# Fitting a nanobody to a HAD family hydrolase

The target, a HAD family hydrolase from Bacillales, presents a largely helical surface where charged and polar side chains lie among hydrophobic ones. A binder must cover the nonpolar patches while compensating any polar group that it strips of water. The structures and outcomes here all come from computation, and no affinity has been measured.

Target sequence: MAINAIFFDLDDTLHDHLYPFSKAFKDSFPALSQQMDVESLYKKFRDFSDLLWKKYSNQELTLEELRIARIVMALEYFQKGITNEQASEFQAQYELNLDQLQLFADVPELINALKAMGKLVGIITNGPVQHQSNKIHSLDLTSYVSRDHIFISDEVGVAKPNKQIFHHVAKQVNMLPSEMLYIGDSWPNDVVAPMEAGWKAIWYNHRKRLPDTPHKPLEVINDLLSIIDIVDKEK

Starting nanobody: QLQLVESGGGLVQAGGSMRLSCAASGFTSTDALGWHRQAPGKQRELVAKIYKEKTRYDDSVKGRFTISRDNTKNTVYLQMNSLKVEDTAVYYCAASIEELLGADRYWGQGTQVTVSS

Backbone model:
């Protein structure tokens, strides 16, 4: 069955969700940024944010203290030390970056090529309506993808990995699941769930993660433009 | 209650100056505040942002626009000098509050700025 519609995840598929952090880290600590895996550091940064959030919620810690401590603790986990003043400067750079979202460089060319092939292009993304709508606006994605083909889980009422969101989307665009291709970075949400709904899936594995089930997506890629050739071959 | 209310927009001749104000009720000094603008037929874009004493500007306005904040009045300002016709847009006050999983964005209703030639 030919692929007639291609749907994308948003976060870490069409834009670099890590970018606000990675830019702030590179700008604040250029020498450390050359020595360290920024994704691993970011994971620890979020882990310590979660840990400290309990103290903040119990009024044992201010938000500013949390913001300083999380980057200090994350770097200490990797045996690196910074001062509280350096952490405060990092936090300021991070705050200034949080609304500087950028599409991955290849995304405009990819979407335009798929549309030129006569394919319907859309987005399925988990999250609150306002939060995801703000990201879509900031990324100028409605210049490439019709709002009628953008599905936000809290607006739909069901979220990935529940396969019902994929059934809903296929019905809304008046297509069979066998005509549908889903592309995303999350194994359970963007590979397993759409495949179990009868869609084809491509795993965009640019973060070099391991699958945790034996499902076999159509392809595993780390270069978005390769989707064009894959879709052309699936006639 | 979190609220952003812009004022100070209007009509100005090219080369002129204008100051926008935004009352940022319920926001604190630990929240980033800023200005975005949307020209007819275009997407909303960042103009300037301030967090504590640190600022960032879009390249198109550097040297002409200045963002500032007065924490005692909970107000953020945008001083716009050497205005150009291409600065014509609706200007939106914006705030970012960091939540556990990222930042939530809040918007004002906007104020029209029209620069005539």
């Amino acid at each position: 069955m030919a692929i007639n519609a291609i749907f994308f995840d948003l976060d870490d598929t069409l834009h670099d969700h890590l970018y606000p952090f990675s830019k702030a880290f590179k700008d604040s600590f250029p020498a450390l940024s050359q020595q360290m895996d920024v994704e691993s550091l970011y994971k620890k940064f979020r882990d310590f944010s979660d840990l400290l959030w309990k103290k903040y919620s119990n009024q044992e810690l201010t938000l500013e203290e949390l913001r300083i401590a999380r980057i200090v603790m994350a770097l200490e986990y990797f045996q690196k030390g910074i001062t509280n003043e350096q952490a405060s400067e990092f936090q300021a750079q991070y705050e200034l970056n949080l609304d500087q979202l950028q599409l991955f460089a290849d995304v405009p060319e990819l979407i335009n090529a798929l549309k030129a092939m006569g394919k319907l292009v859309g987005i399925i993304t988990n999250g609150p309506v306002q939060h995801q709508s703000n990201k879509i606006h900031s990324l100028d994605l409605t210049s490439y993808v019709s709002r009628d083909h953008i599905f936000i889980s809290d607006e739909v009422g069901v979220a990935k990995p529940n396969k019902q969101i994929f059934h809903h989307v296929a019905k809304q665009v008046n297509m069979l699941p066998s005509e549908m291709l889903y592309i995303g970075d999350s194994w359970p949400n963007d590979v397993v769930a759409p495949m179990e709904a009868g869609w084809k899936a491509i795993w965009y594995n640019h973060r070099k993660r391991l699958p945790d089930t034996p499902h076999k997506p159509l392809e595993v890629i780390n270069d978005l433009l390769s989707i064009i050739d894959i879709v052309d071959k699936e006639k | 209650q979190l609220q952003l209310v812009e004022s100070g927009g209007g009509l100005v001749q090219a080369g002129g100056s204008m100051r926008l104000s935004c009352a940022a009720s319920g926001f604190t000094s630990t929240d980033a505040l800023g200005w975005h603008r949307q020209a007819p037929g275009k997407q909303r874009e960042l103009v300037a942002k301030i967090y504590k004493e640190k600022t960032r500007y879009d390249d198109s306005v550097k040297g002409r626009f200045t963002i500032s904040r007065d924490n005692t009045k909970n107000t953020v300002y945008l001083q716009m000098n050497s205005l150009k016709v291409e600065d014509t847009a609706v200007y939106y006050c914006a705030a970012s509050i960091e939540e556990l999983l990222g930042a939530d964005r809040y918007w004002g209703q906007g104020t029209q700025v029209t620069v005539s030639s």

Numbering runs sequentially along each chain and follows no antibody scheme. Each design mutates the baseline, meaning the best design so far.

## CDR2 and the helix bearing target Leu96

Carrying Lys49Leu, the nanobody is predicted to interact with the target more weakly than the baseline does. Its Lys49 hydrogen-bonds to the backbone of target Glu95, rests against target Leu96 and forms a salt bridge with target Asp99. Leucine can supply neither polar interaction, which may explain the loss, although the variant has no reliable modelled pose.

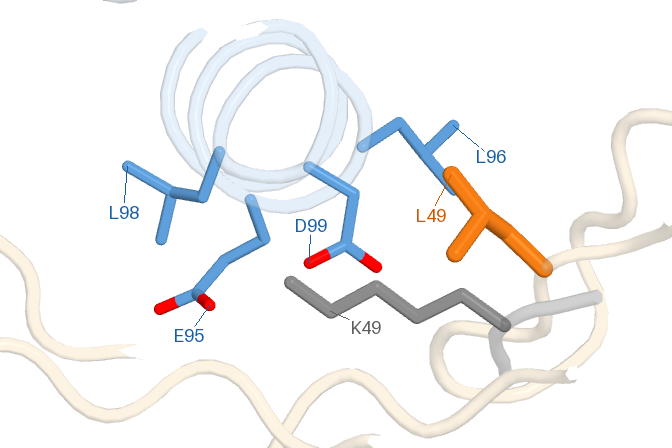
Lys49Leu, with the old side chain in gray, the new one in orange, and target Glu95, Leu96, Leu98 and Asp99 in blue. Here and below, any dashes link polar atoms that lie close in one sampled model; only those that persist from model to model count as bonds in the text.

If the binder undergoes Lys49Gln, its complex is expected to form less readily. Glutamine can donate hydrogen bonds but lacks the charge that pairs with target Asp99. Its placement is too uncertain to show which contacts survive.

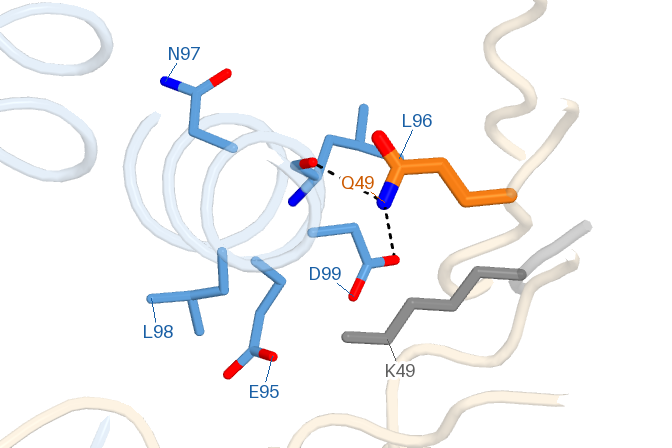
Lys49Gln beside target residues Glu95 through Asp99.

## CDR3 near target Arg46 and His131

Relative to the baseline, Leu101Tyr makes the predicted interaction stronger, and it is carried forward. The leucine only grazes target Arg46, whereas the tyrosine residue makes a backbone hydrogen bond to target His131. Binder Glu98 also gains contact with target Leu98, which suggests that the loop as a whole sits better.

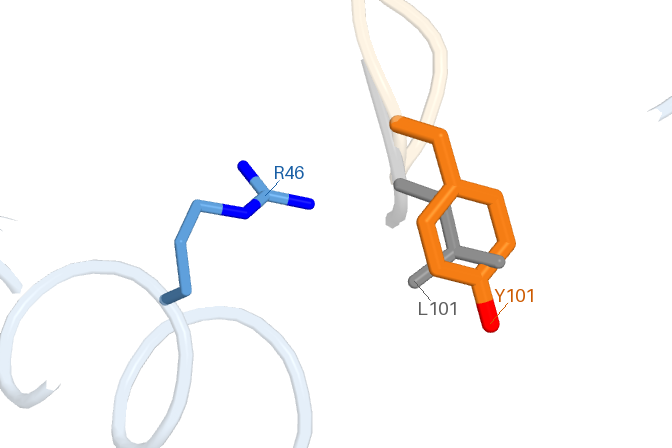
Leu101Tyr shown with target Arg46.

It seems that Ala103Leu, when placed in the baseline, is inconsequential for predicted binding, so alanine stays. Leucine keeps the contact with target Leu98 and reaches target Glu95, but gives up a backbone hydrogen bond to target His131. Elsewhere, binder Glu98 gains packing while other contacts disappear, including a hydrogen bond from binder Ser96 to target Asp99. The gains and losses plausibly cancel.

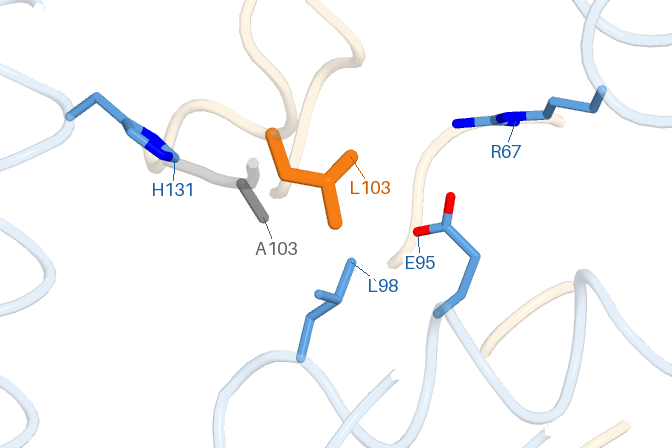
Ala103Leu among target Arg67, Glu95, Leu98 and His131.

## CDR2 along target Ala92 to Gln100

The Tyr51Phe variant seems, in the model, to bind about as strongly as the baseline, and it is not retained. Removing the hydroxyl costs a hydrogen bond to target Arg67, but the ring still lies against target Ala92, Glu95 and Leu96. The ring's packing therefore appears to matter more than the hydroxyl.

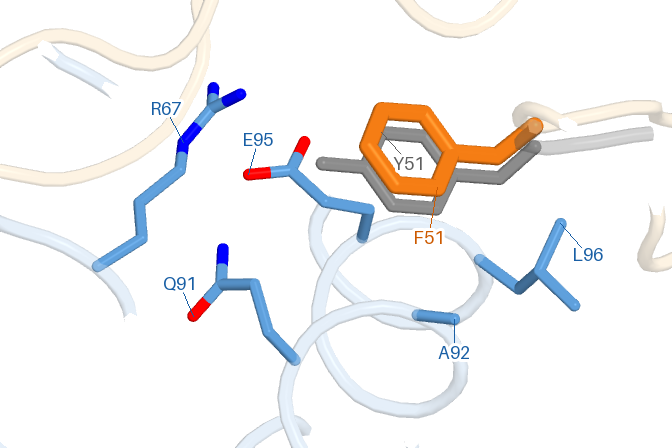
Tyr51Phe with target Arg67, Ala92, Glu95 and Leu96.

With Arg56Tyr, the binder forms a weaker computed interaction than the baseline. Arginine hydrogen-bonds to target Gln93, Asn97 and the backbone of Leu96. Tyrosine touches target Leu96 and Gln100 but makes none of those bonds. A rigid ring with one hydroxyl is probably a poor substitute for a flexible side chain with several donors.

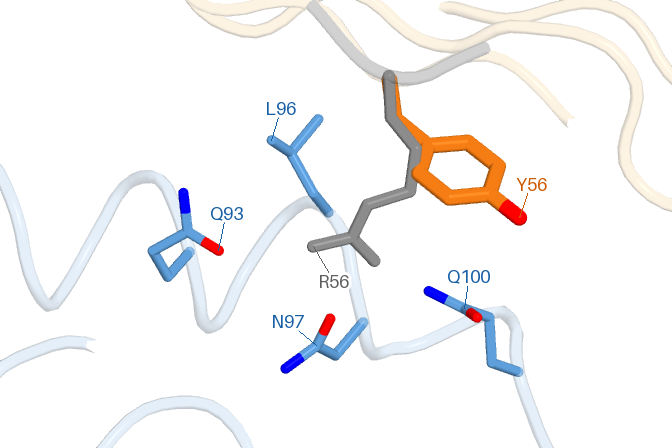
Arg56Tyr beside target Gln93, Leu96, Asn97 and Gln100.

If the binder takes on Lys49Asn, the complex is predicted to form far more readily, and this design becomes the baseline. The salt bridge to target Asp99 becomes a hydrogen bond, and the bond to the target backbone moves from Glu95 to Leu96. In CDR3, binder Tyr101 and Asp104 gain packing against target His131 and Asn134, respectively.

Glutamine offers the same amide on a longer arm, and leucine offers similar size without polarity, yet both fare worse than lysine. Although those designs precede Leu101Tyr, the comparison suggests that a short polar side chain lets the surfaces settle closer together.

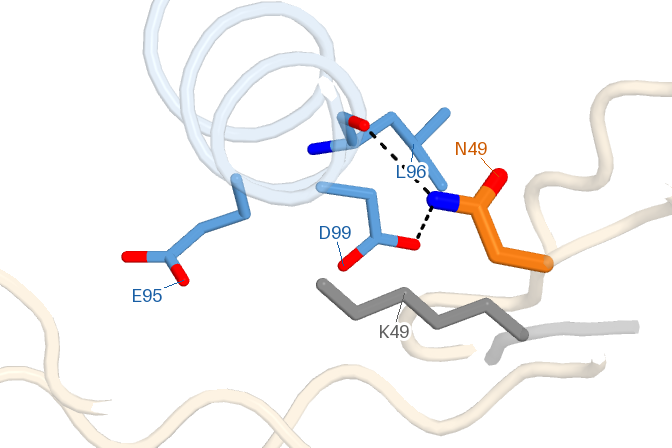
Lys49Asn with target Glu95, Leu96 and Asp99.

Against this new baseline, Arg56Tyr makes the modelled interaction far weaker. Here arginine contacts target Leu96 and hydrogen-bonds to target Asn97, while the tyrosine variant cannot be placed with confidence. Binder Asn49 apparently does not relieve the need for arginine's polar contact.

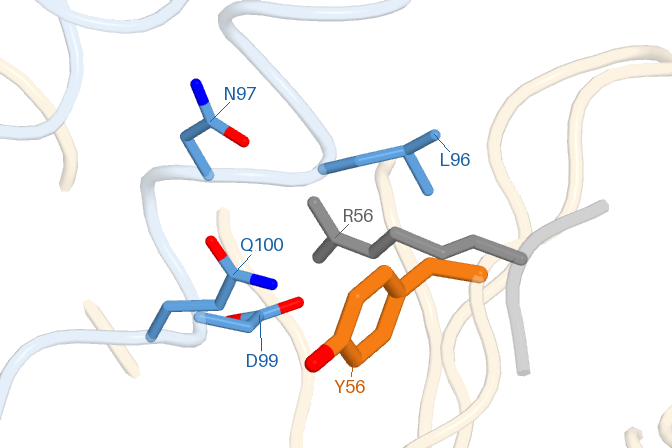
Arg56Tyr shown with target Leu96, Asn97, Asp99 and Gln100.

## CDR3 and CDR1 around target His131 and Asp99

Tyr101Arg, placed in the baseline, appears unfavorable to predicted binding. Tyrosine lies against target Pro128 and His131 and makes a backbone hydrogen bond to the latter. Arginine keeps only the proline contact, perhaps because a flat aromatic ring fits beside the histidine better than a flexible charged chain.

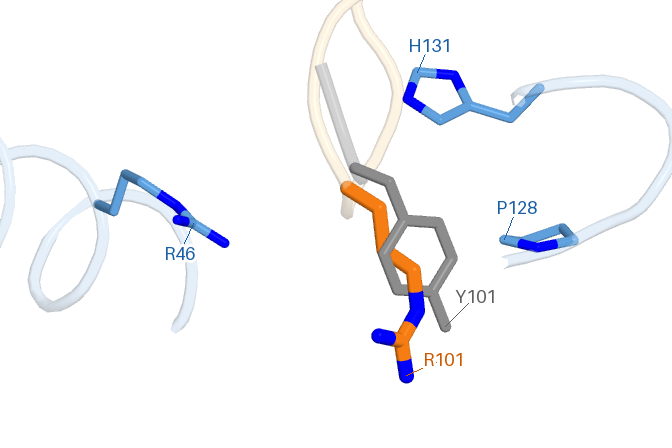
Tyr101Arg near target Arg46, Pro128 and His131.

It seems from the prediction that the Ala32Val variant binds more strongly than the baseline, and the mutation is kept. In CDR1, alanine scarcely reaches target Glu95. Valine packs against both Glu95 and Asp99 of the target, and binder Ser96 also gains contact with that aspartate. Even acidic residues have carbon surface to cover, and the added methyl groups probably fill a gap there.

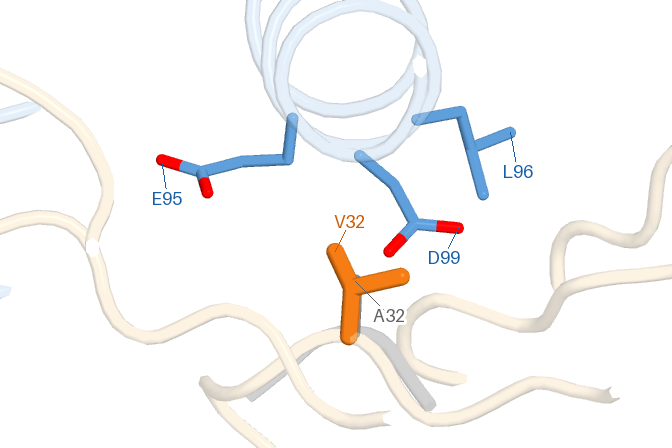
Ala32Val beside target Glu95, Leu96 and Asp99.

Carrying Arg105Ser, the binder is expected to hold the target more weakly than the baseline does. This CDR3 arginine forms a salt bridge with target Asp99, hydrogen-bonds to its backbone and touches target Ser138. Serine preserves only a backbone hydrogen bond to target Asn134. Binder Val32 and Ser96 also lose their packing on target Asp99, and new contacts with target His131 and His137 apparently fail to compensate.

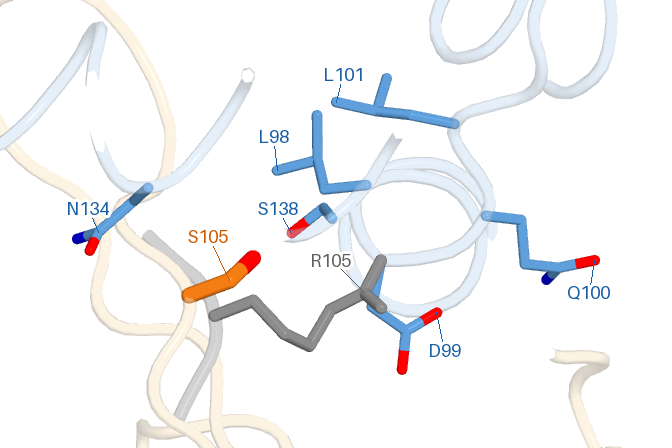
Arg105Ser among target Leu98, Asp99, Asn134 and Ser138.

If the binder instead undergoes Arg105Phe, the complex is predicted to form far less readily. No trustworthy pose emerges, so the new contacts are unknown. Serine and phenylalanine both lack arginine's charge and polar reach, and the bulky ring may also be hard to accommodate.

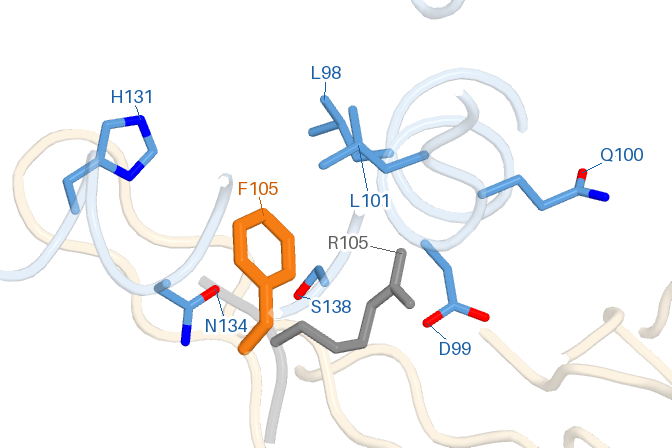
Arg105Phe laid onto the baseline pose, with target Asp99, Leu101, Asn134 and Ser138.

Relative to the baseline, Tyr101Val makes the computed interaction far weaker. This variant also lacks a dependable pose. A short, branched side chain probably cannot span target Pro128 and His131 as tyrosine does, which fits the preference for tyrosine over leucine and arginine.

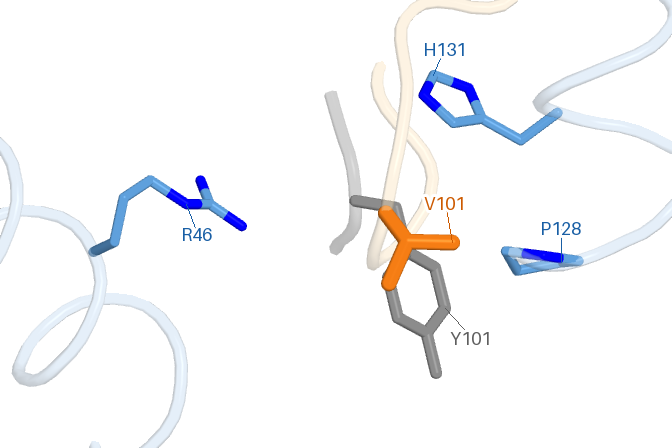
Tyr101Val laid onto the baseline pose, with target Arg46, Pro128 and His131.

## CDR2 beside target Asn97

It seems that Arg56Lys, introduced into the baseline, is unfavorable to modelled binding. Lysine retains the contact with target Leu96 and the hydrogen bond to target Asn97, but loses arginine's bonds to target Gln93 and Gln100. Binder Val32, Asn49 and Ser96 lose packing too. Since the charge is unchanged, arginine's advantage likely lies in its broad array of hydrogen-bond donors.

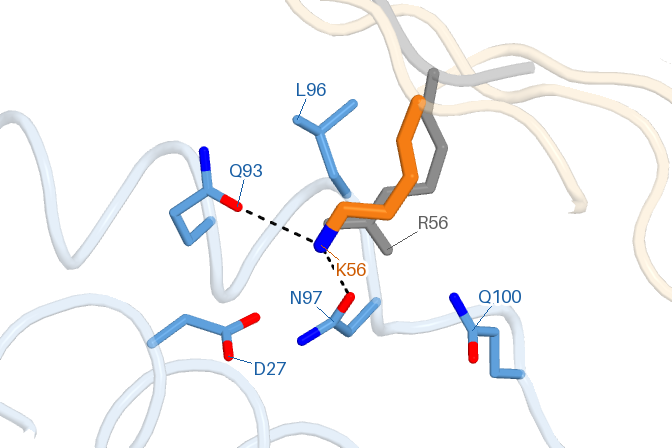
Arg56Lys with target Gln93, Leu96, Asn97 and Gln100.

## CDR3 beside target Trp53

The Glu99Thr variant seems, by prediction, to bind more strongly than the baseline, and it takes over that role. Both side chains merely brush target Trp53, and binder Arg105 loses its hydrogen bond to the backbone of target Asp99. The contacts do not explain the improvement.

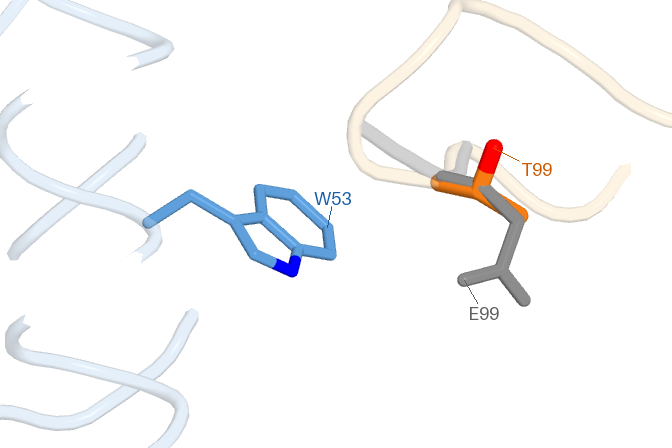
Glu99Thr beside target Trp53.

Carrying Thr99Ile, the binder forms a far weaker predicted interaction than the baseline, so threonine stays. Isoleucine likewise makes little contact with target Trp53. Binder Leu100 and Tyr101 gain contacts around target Arg46, Ser49 and Asp50, while framework Gln43 and Arg44 lose theirs with target Leu103 and Gln102. The nanobody may be tilting, gaining at one edge while lifting at the other.

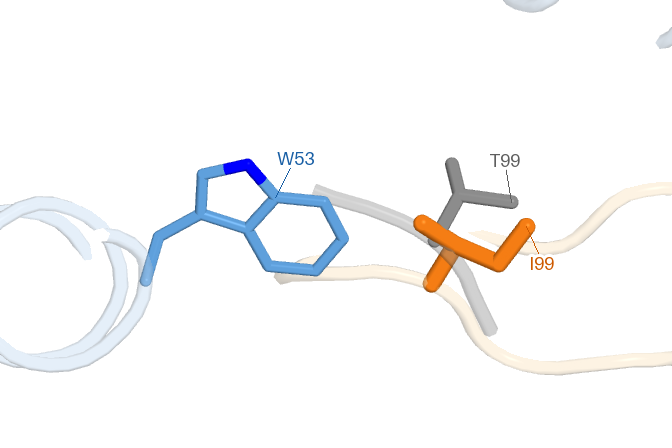
Thr99Ile beside target Trp53.

## The whole interface

The best design combines Ala32Val, Lys49Asn, Glu99Thr and Leu101Tyr. It has a confidently modelled interface and is predicted to bind far better than the start.

Final sequence: QLQLVESGGGLVQAGGSMRLSCAASGFTSTDVLGWHRQAPGKQRELVANIYKEKTRYDDSVKGRFTISRDNTKNTVYLQMNSLKVEDTAVYYCAASIETLYGADRYWGQGTQVTVSS

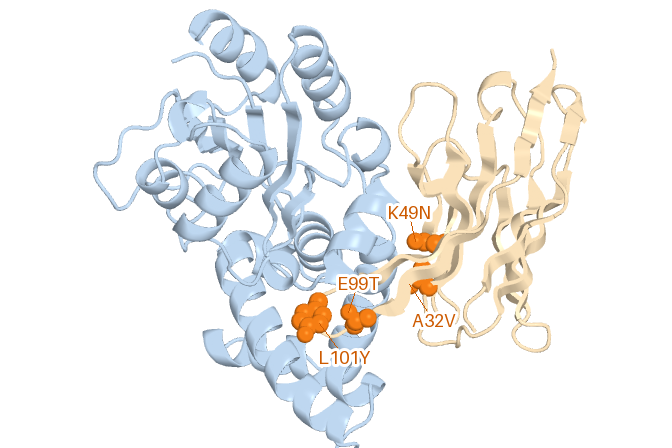
The final complex, with the target in pale blue, the binder in pale orange and the side chains that differ from the start as orange spheres.

The predictions favor a binder that fits closely along the target stretch from Ala92 to Gln100. On the binder, this means valine at 32 for compact packing, asparagine at 49 for short-range hydrogen bonding, an aromatic ring at 51 and arginine at 56 for its multiple donors.

In CDR3, they favor threonine at 99, tyrosine at 101 against target Pro128 and His131, and arginine at 105. In the final model, that arginine reaches target Leu98, Leu101 and Ser138 without its earlier salt bridge, so its value may go beyond charge. Binder Lys52, Lys54 and Glu98 supply salt bridges to target Glu64, Glu89 and the Arg67/Arg70 pair, respectively, though no mutation tests them.

The predictions disfavor leucine or glutamine at binder position 49, tyrosine or lysine at 56, isoleucine at 99, arginine or valine at 101, and serine or phenylalanine at 105. On this surface, side-chain length and shape appear to matter as much as charge or hydrophobicity.